# Antibody mutations at the interface with mouse nidogen-2

The starting design is an antibody Fv modelled against the thyroglobulin type-1 domain of mouse nidogen-2, a basement membrane protein.

Target sequence: RTVCERWRESLLEHYGGTPRDDQYVPQCDDLGHFIPLQCHGKSDFCWCVDKDGRELQGTRSQPGTRPAC

Starting design: VH: QVQLQQSGPRLVRPSQTLSLTCAISGDSISSTSSVWSWIRQSPSRGLEWLGRTYYYSKWYDDYAVSVKSRITVNPDTSRNQFTLQLNSVTPEDTALYYCARGGLDTPLVASAFDYWGQGTLVTVSS VL: QSALTQPASVSGSPGQSITISCTGTSSLIDFFYTFSWYQQHPDKAPKVLLYEVSKRPSGVSSRFSGSKSGNTASLTISGLQAEDQADYHCSSPFLPIGAVFGGGTKLTVL

Co-folded model of the target and the binder:
Amino acid sequence: RTVCERWRESLLEHYGGTPRDDQYVPQCDDLGHFIPLQCHGKSDFCWCVDKDGRELQGTRSQPGTRPAC
Amino acid sequence: QVQLQQSGPRLVRPSQTLSLTCAISGDSISSTSSVWSWIRQSPSRGLEWLGRTYYYSKWYDDYAVSVKSRITVNPDTSRNQFTLQLNSVTPEDTALYYCARGGLDTPLVASAFDYWGQGTLVTVSS
Amino acid sequence: QSALTQPASVSGSPGQSITISCTGTSSLIDFFYTFSWYQQHPDKAPKVLLYEVSKRPSGVSSRFSGSKSGNTASLTISGLQAEDQADYHCSSPFLPIGAVFGGGTKLTVL
Repeated sequence: RTVCERWRESLLEHYGGTPRDDQYVPQCDDLGHFIPLQCHGKSDFCWCVDKDGRELQGTRSQPGTRPAC
Repeated sequence: QVQLQQSGPRLVRPSQTLSLTCAISGDSISSTSSVWSWIRQSPSRGLEWLGRTYYYSKWYDDYAVSVKSRITVNPDTSRNQFTLQLNSVTPEDTALYYCARGGLDTPLVASAFDYWGQGTLVTVSS
Repeated sequence: QSALTQPASVSGSPGQSITISCTGTSSLIDFFYTFSWYQQHPDKAPKVLLYEVSKRPSGVSSRFSGSKSGNTASLTISGLQAEDQADYHCSSPFLPIGAVFGGGTKLTVL
């Protein structure tokens, strides 16, 4: 399993299966890699990540907007 | 210069609530680049991260699994400070408590704690 | 005890270089690619020396350097001085959330 998938699984276990709308869960693509656009829960608070899931400085959005990744 | 100044009682009885305050100068608690944490230190467990609060369009919090049922970290924007409340304490909660500022790499990735309060030794005993 | 293992103590003479290791017991350390190091003098709060493995905050001497190989991060202090005598802690993100600290290393300057 990929790094993104392992992190996601660990967070879901920590939250007890279902995260609150304000809790972060990594978004992974079909191959298990980090999707470049990450969002915090169901809020519109989003940012861009590199291939290792690390936030790219200056990309954190306001609610209702999304950065171009 | 950023400074974190702690206050609160140093002696707490078992089963009661430990409450500490961290006042911030030189930065805003509402800064979107800062994460505000509580960390404690004891001889048996070393440094132990407890929880954090941070602001990005709204307030978020995260707590360590070991204390998440008992802990609350609250911001107070009008006083530019944040508090720790730890309920139902036992002697095992005796420790030196620090508040600390961290940067945001992502909401869940811990980053360096670049400023720390002076520490408050809290003793839990009858 | 901790997911991060440090030697309990190290020693060196003034002017020497020493290295303190911090080894993770989990593949999570490789995932985050990040470590931080803190210096703590007696009765003082920790002070950050390095973050993101090797980056120094403003005001930290270039005598402090860091590296990582696999699950092991290293703090190197060159040109040891008496004031370097302190406890040193490593830290890394903790799965699933927050941070974990190593047990600390006491540096004695002889």

Every complex here is a predicted structure, and every effect on binding is computed from it rather than measured. Numbering is sequential along each chain, not by an antibody scheme.

In CDR-H2, heavy-chain Tyr56 lies against target Phe45 and Arg60 and hydrogen-bonds to the Ser61 backbone, while heavy-chain Tyr54 and Tyr60 meet target His40. CDR-H3 stretches from target Arg60 across Trp47 to Trp7. The light chain mainly covers the target helix that carries Val3, Trp7, Leu11 and His14. This design is the first running best.

## Heavy-chain p.Tyr60Gln/p.Asp105Tyr/p.Thr106Arg

Is the effect of these mutations on affinity enhancing, neutral or detrimental?

Prediction: Detrimental.

Originally, heavy-chain Tyr60 rests on target Asp22, His40 and Phe45, heavy-chain Thr106 meets target Glu55, and heavy-chain Asp105 grazes the surface. The mutant cannot be placed reliably. Losing the aromatic ring may matter, but the three effects cannot be separated.

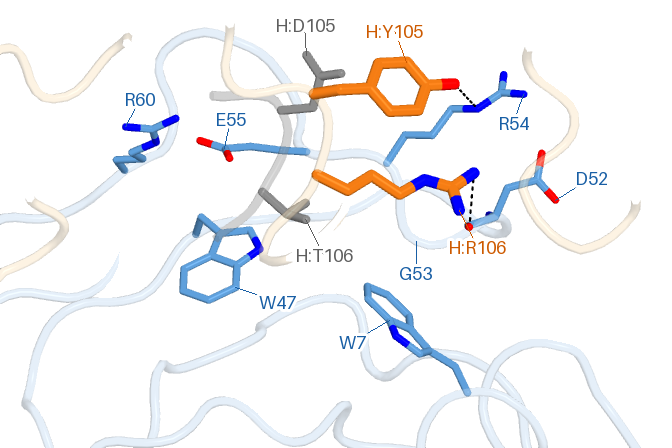
Heavy-chain p.Asp105Tyr/p.Thr106Arg near target Arg54, Glu55 and Arg60, with old side chains gray, new ones orange and target residues blue. In every panel, a dashed line is a polar contact in that particular model; the text goes by what most predictions agree on, which may be fewer bonds.

## Light-chain p.Ser27Trp/p.Phe31Leu/p.Tyr33Glu

How do these CDR-L1 mutations alter recognition of the target?

Prediction: Recognition is essentially unchanged.

Light-chain Trp27 leans on target Arg6, which serine only brushes. Light-chain Leu31 keeps target Val3 but loses Trp7, and light-chain position 33 switches from target Asp52 to Arg54, a natural partner for glutamate. The salt bridge from heavy-chain Asp61 to target Arg20 disappears. Gains and losses seem to cancel, and the starting design stays.

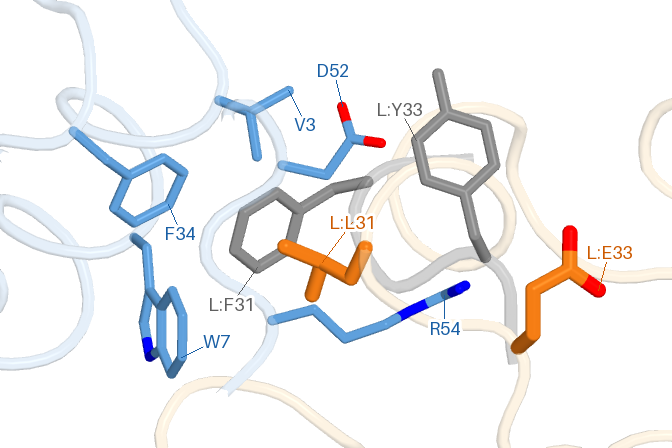
Light-chain p.Phe31Leu/p.Tyr33Glu with target Val3, Trp7, Asp52 and Arg54.

## Heavy-chain p.Tyr56Lys/p.Asp105Ser and light-chain p.Pro96Val

Could this combination cost the binder some of its grip?

Prediction: Yes, the grip loosens greatly.

Lysine puts a flexible positive charge where heavy-chain Tyr56 meets target Phe45 and the positive Arg60. Light-chain Pro96, which sits against target Ser10, Leu11 and His14, is also replaced, as is the peripheral heavy-chain Asp105. No dependable binding arrangement emerges to show which change matters most.

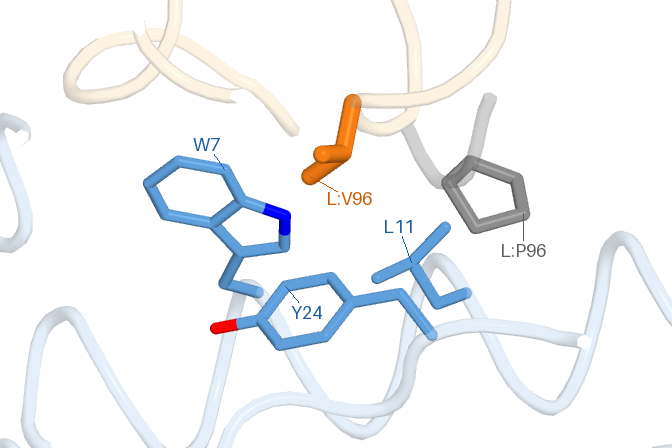
Light-chain p.Pro96Val with target Trp7, Leu11 and Tyr24, the old binder overlaid on the new pose.

## Heavy-chain p.Tyr56Gly

Is the p.Tyr56Gly mutant worse at binding than the running best?

Prediction: Yes, far worse.

Glycine has no ring to cover target Phe45 and Arg60 and no hydroxyl to offer the Ser61 backbone, and it may also loosen the loop. The antibody's placement becomes uncertain. Because this mutation comes alone, it shows that the modelled interface depends heavily on this tyrosine.

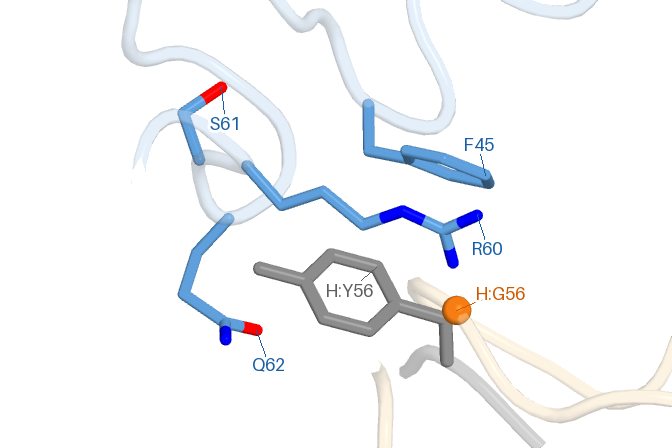
Heavy-chain p.Tyr56Gly with target Phe45, Arg60, Ser61 and Gln62.

## Heavy-chain p.Tyr56Leu/p.Ala112Ser and light-chain p.Pro96Val

How would you classify the effect on affinity: enhancing, neutral or detrimental?

Prediction: Strongly detrimental.

Leucine is hydrophobic but lacks tyrosine's flat face and hydroxyl, and the complex has no trustworthy arrangement. Heavy-chain Ala112 has no stable target contact to lose. The missing tyrosine is the likeliest cause, though the other mutations may contribute.

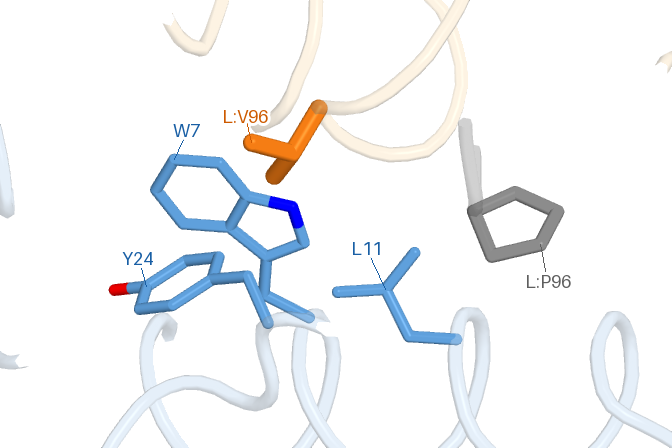
Light-chain p.Pro96Val beside target Trp7, Leu11 and Tyr24, with the old binder superimposed on the new pose.

## Heavy-chain p.Tyr56Ala/p.Thr106Lys and light-chain p.Pro96Trp

What does this set of mutations do to recognition?

Prediction: Recognition worsens sharply.

Alanine leaves only a methyl group in place of the ring against target Phe45 and Arg60. Lysine could in principle pair with target Glu55, while tryptophan adds considerable bulk beside the target helix, but the new contacts are too uncertain to read. The result again fits a need for heavy-chain Tyr56.

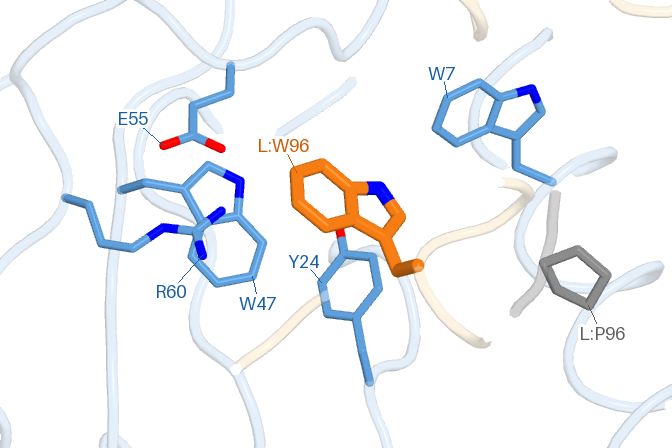
Light-chain p.Pro96Trp with target Trp7, Tyr24 and Trp47, the old binder overlaid on the new pose.

## Light-chain p.Phe31Ser

Could p.Phe31Ser weaken the binder's hold?

Prediction: No, the hold stays much as before.

Serine gives up the ring's contact with target Trp7 but still meets Val3, and a hydrogen bond involving backbone links it to target Arg54. Light-chain Tyr33 also bonds to that arginine. These polar contacts may offset the lost packing. The mutation is not carried forward.

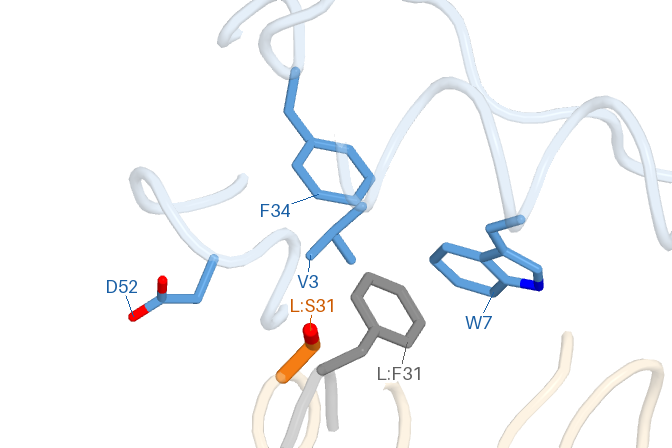
Light-chain p.Phe31Ser with target Val3, Trp7, Phe34 and Asp52.

## Heavy-chain p.Thr32Gln

Does the p.Thr32Gln mutant bind less well than the running best?

Prediction: No, they are comparable.

This CDR-H1 threonine only skims target Arg60, whereas glutamine gains a backbone hydrogen bond with it. Heavy-chain Thr106 adds a bond to target Glu55, but heavy-chain Asp61 loses its salt bridge to target Arg20. The exchange appears even, and the starting design remains.

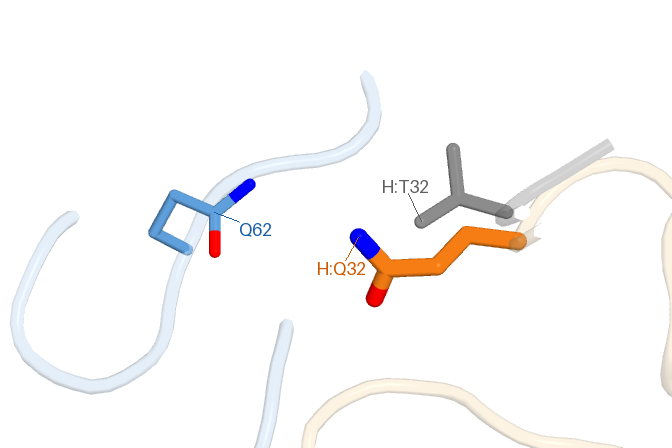
Heavy-chain p.Thr32Gln beside target Gln62.

## Light-chain p.Phe32Leu

Is p.Phe32Leu enhancing, neutral or detrimental for affinity?

Prediction: Slightly enhancing.

Phenylalanine touches target Trp7, while leucine makes no lasting target contact. Elsewhere, heavy-chain Asp105 gains a backbone hydrogen bond with target Arg60. The smaller side chain might let the loops settle differently, but its own contacts do not explain the gain. This mutant becomes the running best.

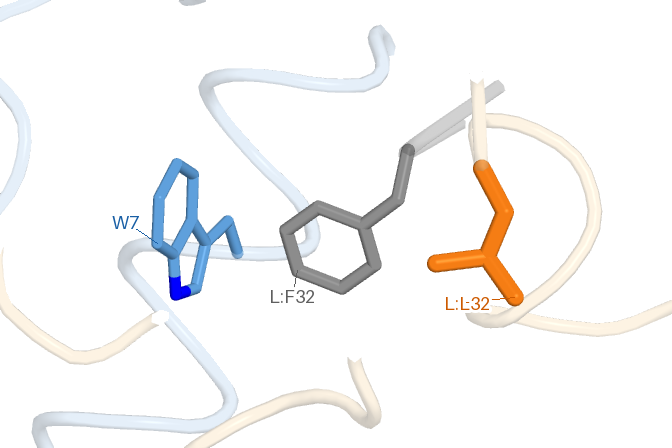
Light-chain p.Phe32Leu beside target Trp7.

## Heavy-chain p.Asp105Ser/p.Pro107Val and light-chain p.Pro96Val

How does this trio change the way the binder recognises its target?

Prediction: Recognition stays about the same.

The antibody shifts position. Heavy-chain Ser105 removes a negative charge near target Glu55 but loses the bond to Arg60. Heavy-chain Val107 gives up proline's packing on target His40, Phe45 and Trp47, and light-chain Val96 now meets target Trp7, Leu11 and Tyr24. None is kept, but the tolerance of Ser105 and Val96 here points further to heavy-chain Tyr56 as the source of the earlier large losses.

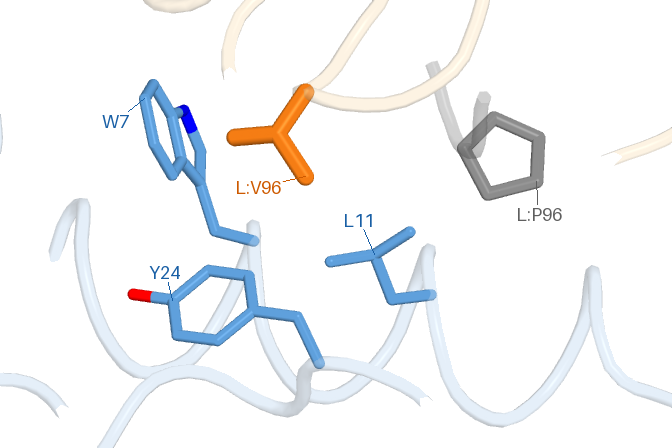
Light-chain p.Pro96Val near target Trp7, Leu11 and Tyr24, with the old binder aligned to the new pose.

## Light-chain p.Leu32Tyr

Might p.Leu32Tyr cost the binder some grip?

Prediction: Yes, the grip loosens.

Neither residue touches the target consistently, so the effect is probably indirect. Heavy-chain Lys58 loses a salt bridge to target Asp44, and heavy-chain Asp105 loses its bond to target Arg60, although other hydrogen bonds form to both partners. The contacts give no clear explanation. Leucine stays.

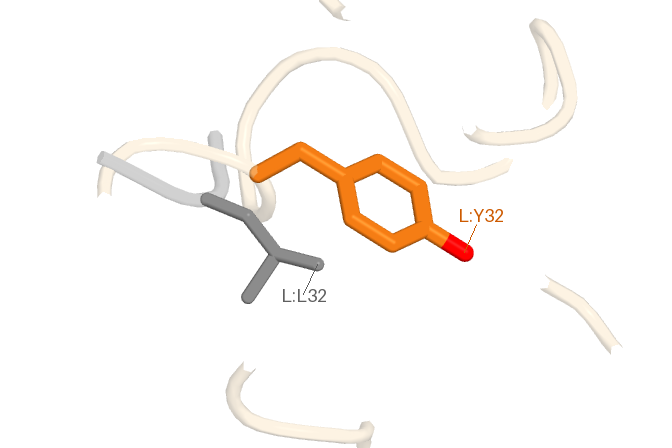
Light-chain p.Leu32Tyr, with no target residue near enough to be drawn.

## Light-chain p.Thr34Asp

Is the p.Thr34Asp mutant a poorer binder than the running best?

Prediction: No, the two are similar.

Aspartate turns a glancing contact with target Arg54 into a salt bridge, while heavy-chain Pro107 slips off target His40 and Phe45. That loss, or the cost of stripping water from the charges, may cancel the benefit. The mutation is not retained.

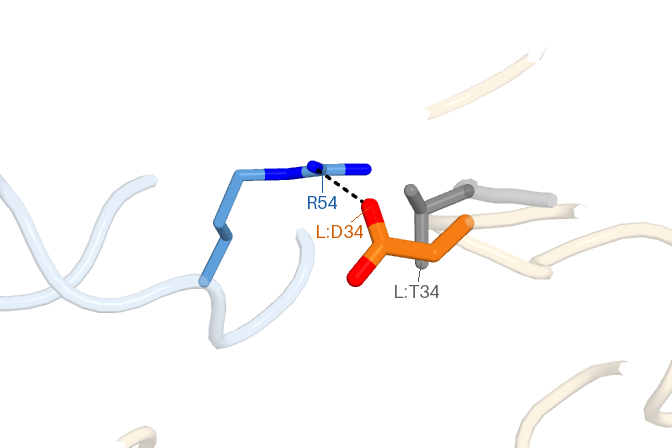
Light-chain p.Thr34Asp beside target Arg54.

## Heavy-chain p.Val109Phe and light-chain p.Thr34Tyr/p.Ile97Thr

Which describes the effect on affinity: enhancing, neutral or detrimental?

Prediction: Detrimental.

In the running best, heavy-chain Val109 meets target Trp7, light-chain Ile97 meets target His14, and light-chain Thr34 grazes target Arg54. The mutant has no reliable placement. Phenylalanine may crowd the helix and the new threonine may cover it less well, but no single mutation can be blamed.

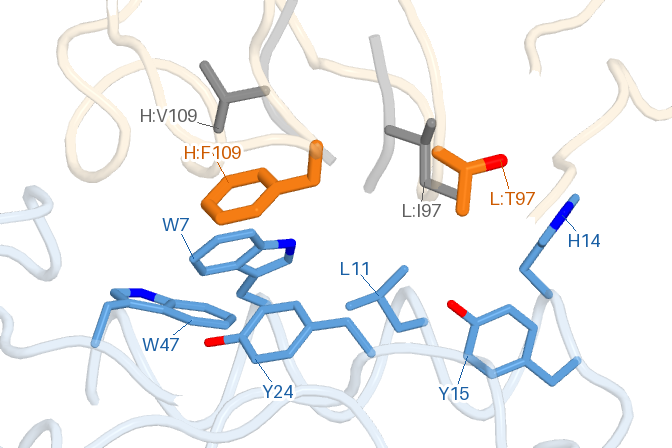
Heavy-chain p.Val109Phe and light-chain p.Ile97Thr with target Trp7, Leu11, His14 and Tyr24.

## Heavy-chain p.Tyr56Ile/p.Asp105Met and light-chain p.Leu28Asp

How is recognition affected by these mutations?

Prediction: Recognition worsens.

Heavy-chain Ile56 still reaches target Phase45 but loses Arg60 and the Ser61 hydrogen bond. Heavy-chain Met105 lies against target Arg54 and bonds backbone to backbone with Glu55, while light-chain Asp28, like leucine, only brushes target Arg6. A branched hydrophobic residue seems to do just part of tyrosine's job, and the running best stands.

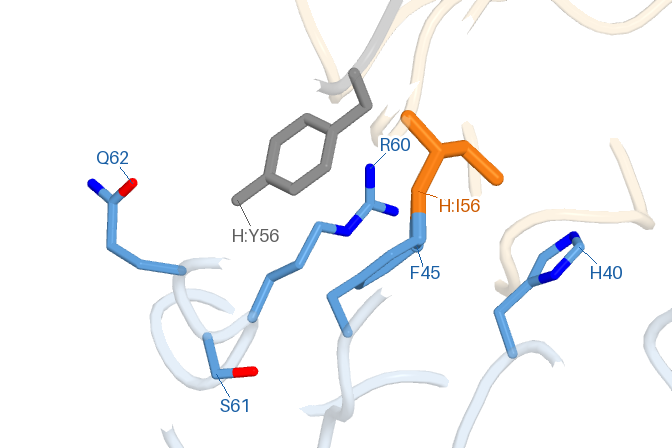
Heavy-chain p.Tyr56Ile with target His40, Phe45, Arg60 and Ser61.

## Light-chain p.Leu28Trp

Could p.Leu28Trp loosen the grip on the target?

Prediction: No, the grip is about the same.

Despite its size, tryptophan makes only the same marginal contact with target Arg6. The backbone hydrogen bond with target Arg60 passes from heavy-chain Asp105 to Leu104. Extra bulk at this edge appears to add little, and it is not kept.

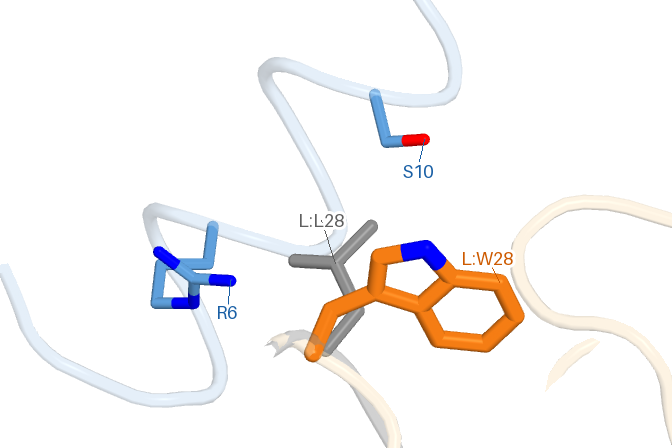
Light-chain p.Leu28Trp with target Arg6 and Ser10.

## Heavy-chain p.Pro107Val and light-chain p.Leu32Phe/p.Thr34Tyr

Is this mutant worse at binding than the running best?

Prediction: No, it is better.

Light-chain Tyr34 lies against target Arg54, which threonine hardly reaches, and hydrogen-bonds to the Glu55 backbone. Light-chain Asp30 gains a salt bridge to target Arg6. Heavy-chain Val107 loses proline's contacts, and the restored light-chain Phe32 makes no steady ones. Tyrosine's reach is a plausible contributor, but it is never tested alone and also appears in an earlier mutant that fares worse. All three mutations enter the running best.

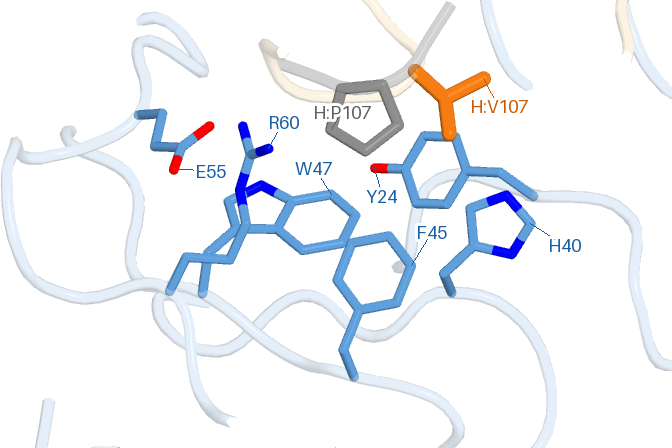
Heavy-chain p.Pro107Val with target His40, Phe45, Trp47 and Arg60.

## Heavy-chain p.Leu104Thr/p.Leu108Val and light-chain p.Leu28Asp

Is replacing these leucines enhancing, neutral or detrimental for affinity?

Prediction: Enhancing.

Heavy-chain Thr104 forms a backbone hydrogen bond with target Arg60, where the running best's leucine has no stable contact. Heavy-chain Val108 nestles among target Trp7, Tyr24 and Trp47, while the leucine it replaces reaches only Trp7. Light-chain Asp28 just grazes target Arg6. Shorter, beta-branched side chains may seat CDR-H3 more closely, though the gain belongs to the set, which is carried forward.

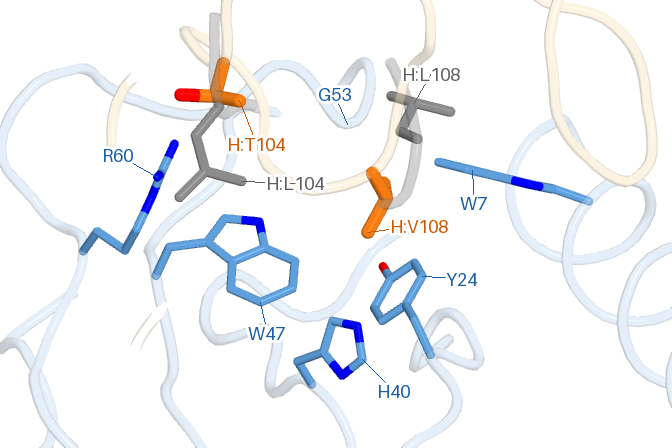
Heavy-chain p.Leu104Thr/p.Leu108Val with target Trp7, Tyr24, Trp47 and Arg60.

## The final design

This last mutant is the overall best: VH: QVQLQQSGPRLVRPSQTLSLTCAISGDSISSTSSVWSWIRQSPSRGLEWLGRTYYYSKWYDDYAVSVKSRITVNPDTSRNQFTLQLNSVTPEDTALYYCARGGTDTVVVASAFDYWGQGTLVTVSS VL: QSALTQPASVSGSPGQSITISCTGTSSDIDFFYYFSWYQQHPDKAPKVLLYEVSKRPSGVSSRFSGSKSGNTASLTISGLQAEDQADYHCSSPFLPIGAVFGGGTKLTVL

It differs from the start by heavy-chain p.Leu104Thr/p.Pro107Val/p.Leu108Val and light-chain p.Leu28Asp/p.Thr34Tyr. It is predicted to bind far better, with moderate confidence in the modelled interface. Heavy-chain Val107 now rests on target Phe45 and Arg60 and has a backbone hydrogen bond with Glu55, while light-chain Tyr34 is no longer among the main contacts.

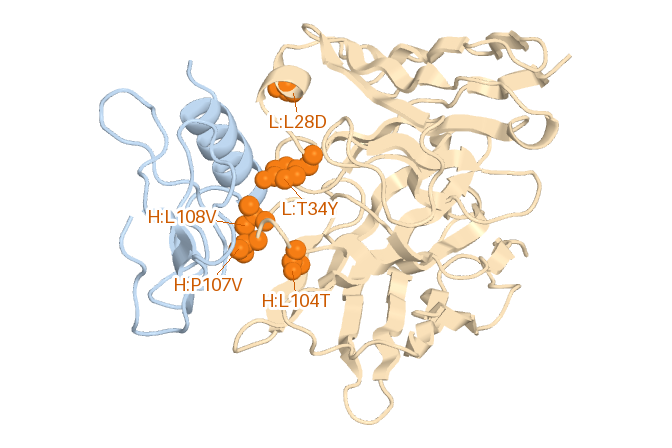
The final complex, with the target pale blue, the binder pale orange and side chains that differ from the start as orange spheres.

## What this target wants from a binder

The predictions favor tyrosine at heavy-chain 56, against target Phe45 and Arg60. Around it, heavy-chain Tyr54 and Tyr60 engage target His40, and heavy-chain Lys58 pairs with target Asp44. In CDR-H3 they favor compact, beta-branched residues in combination: heavy-chain Thr104 by target Arg60, and valines at heavy-chain 107 to 109 against the target's aromatic surface. Nonpolar light-chain Leu95, Pro96 and Ile97 cover the target helix from Trp7 to His14.

Above all, the predictions argue against replacing heavy-chain Tyr56, since every mutant with a small, aliphatic or charged residue there fares worse. They also disfavor tyrosine relative to leucine at light-chain 32. Light-chain 28 and 31 are more forgiving. Finally, avoid judging a mutation by one new salt bridge or hydrogen bond, because in these models such gains often come with losses elsewhere.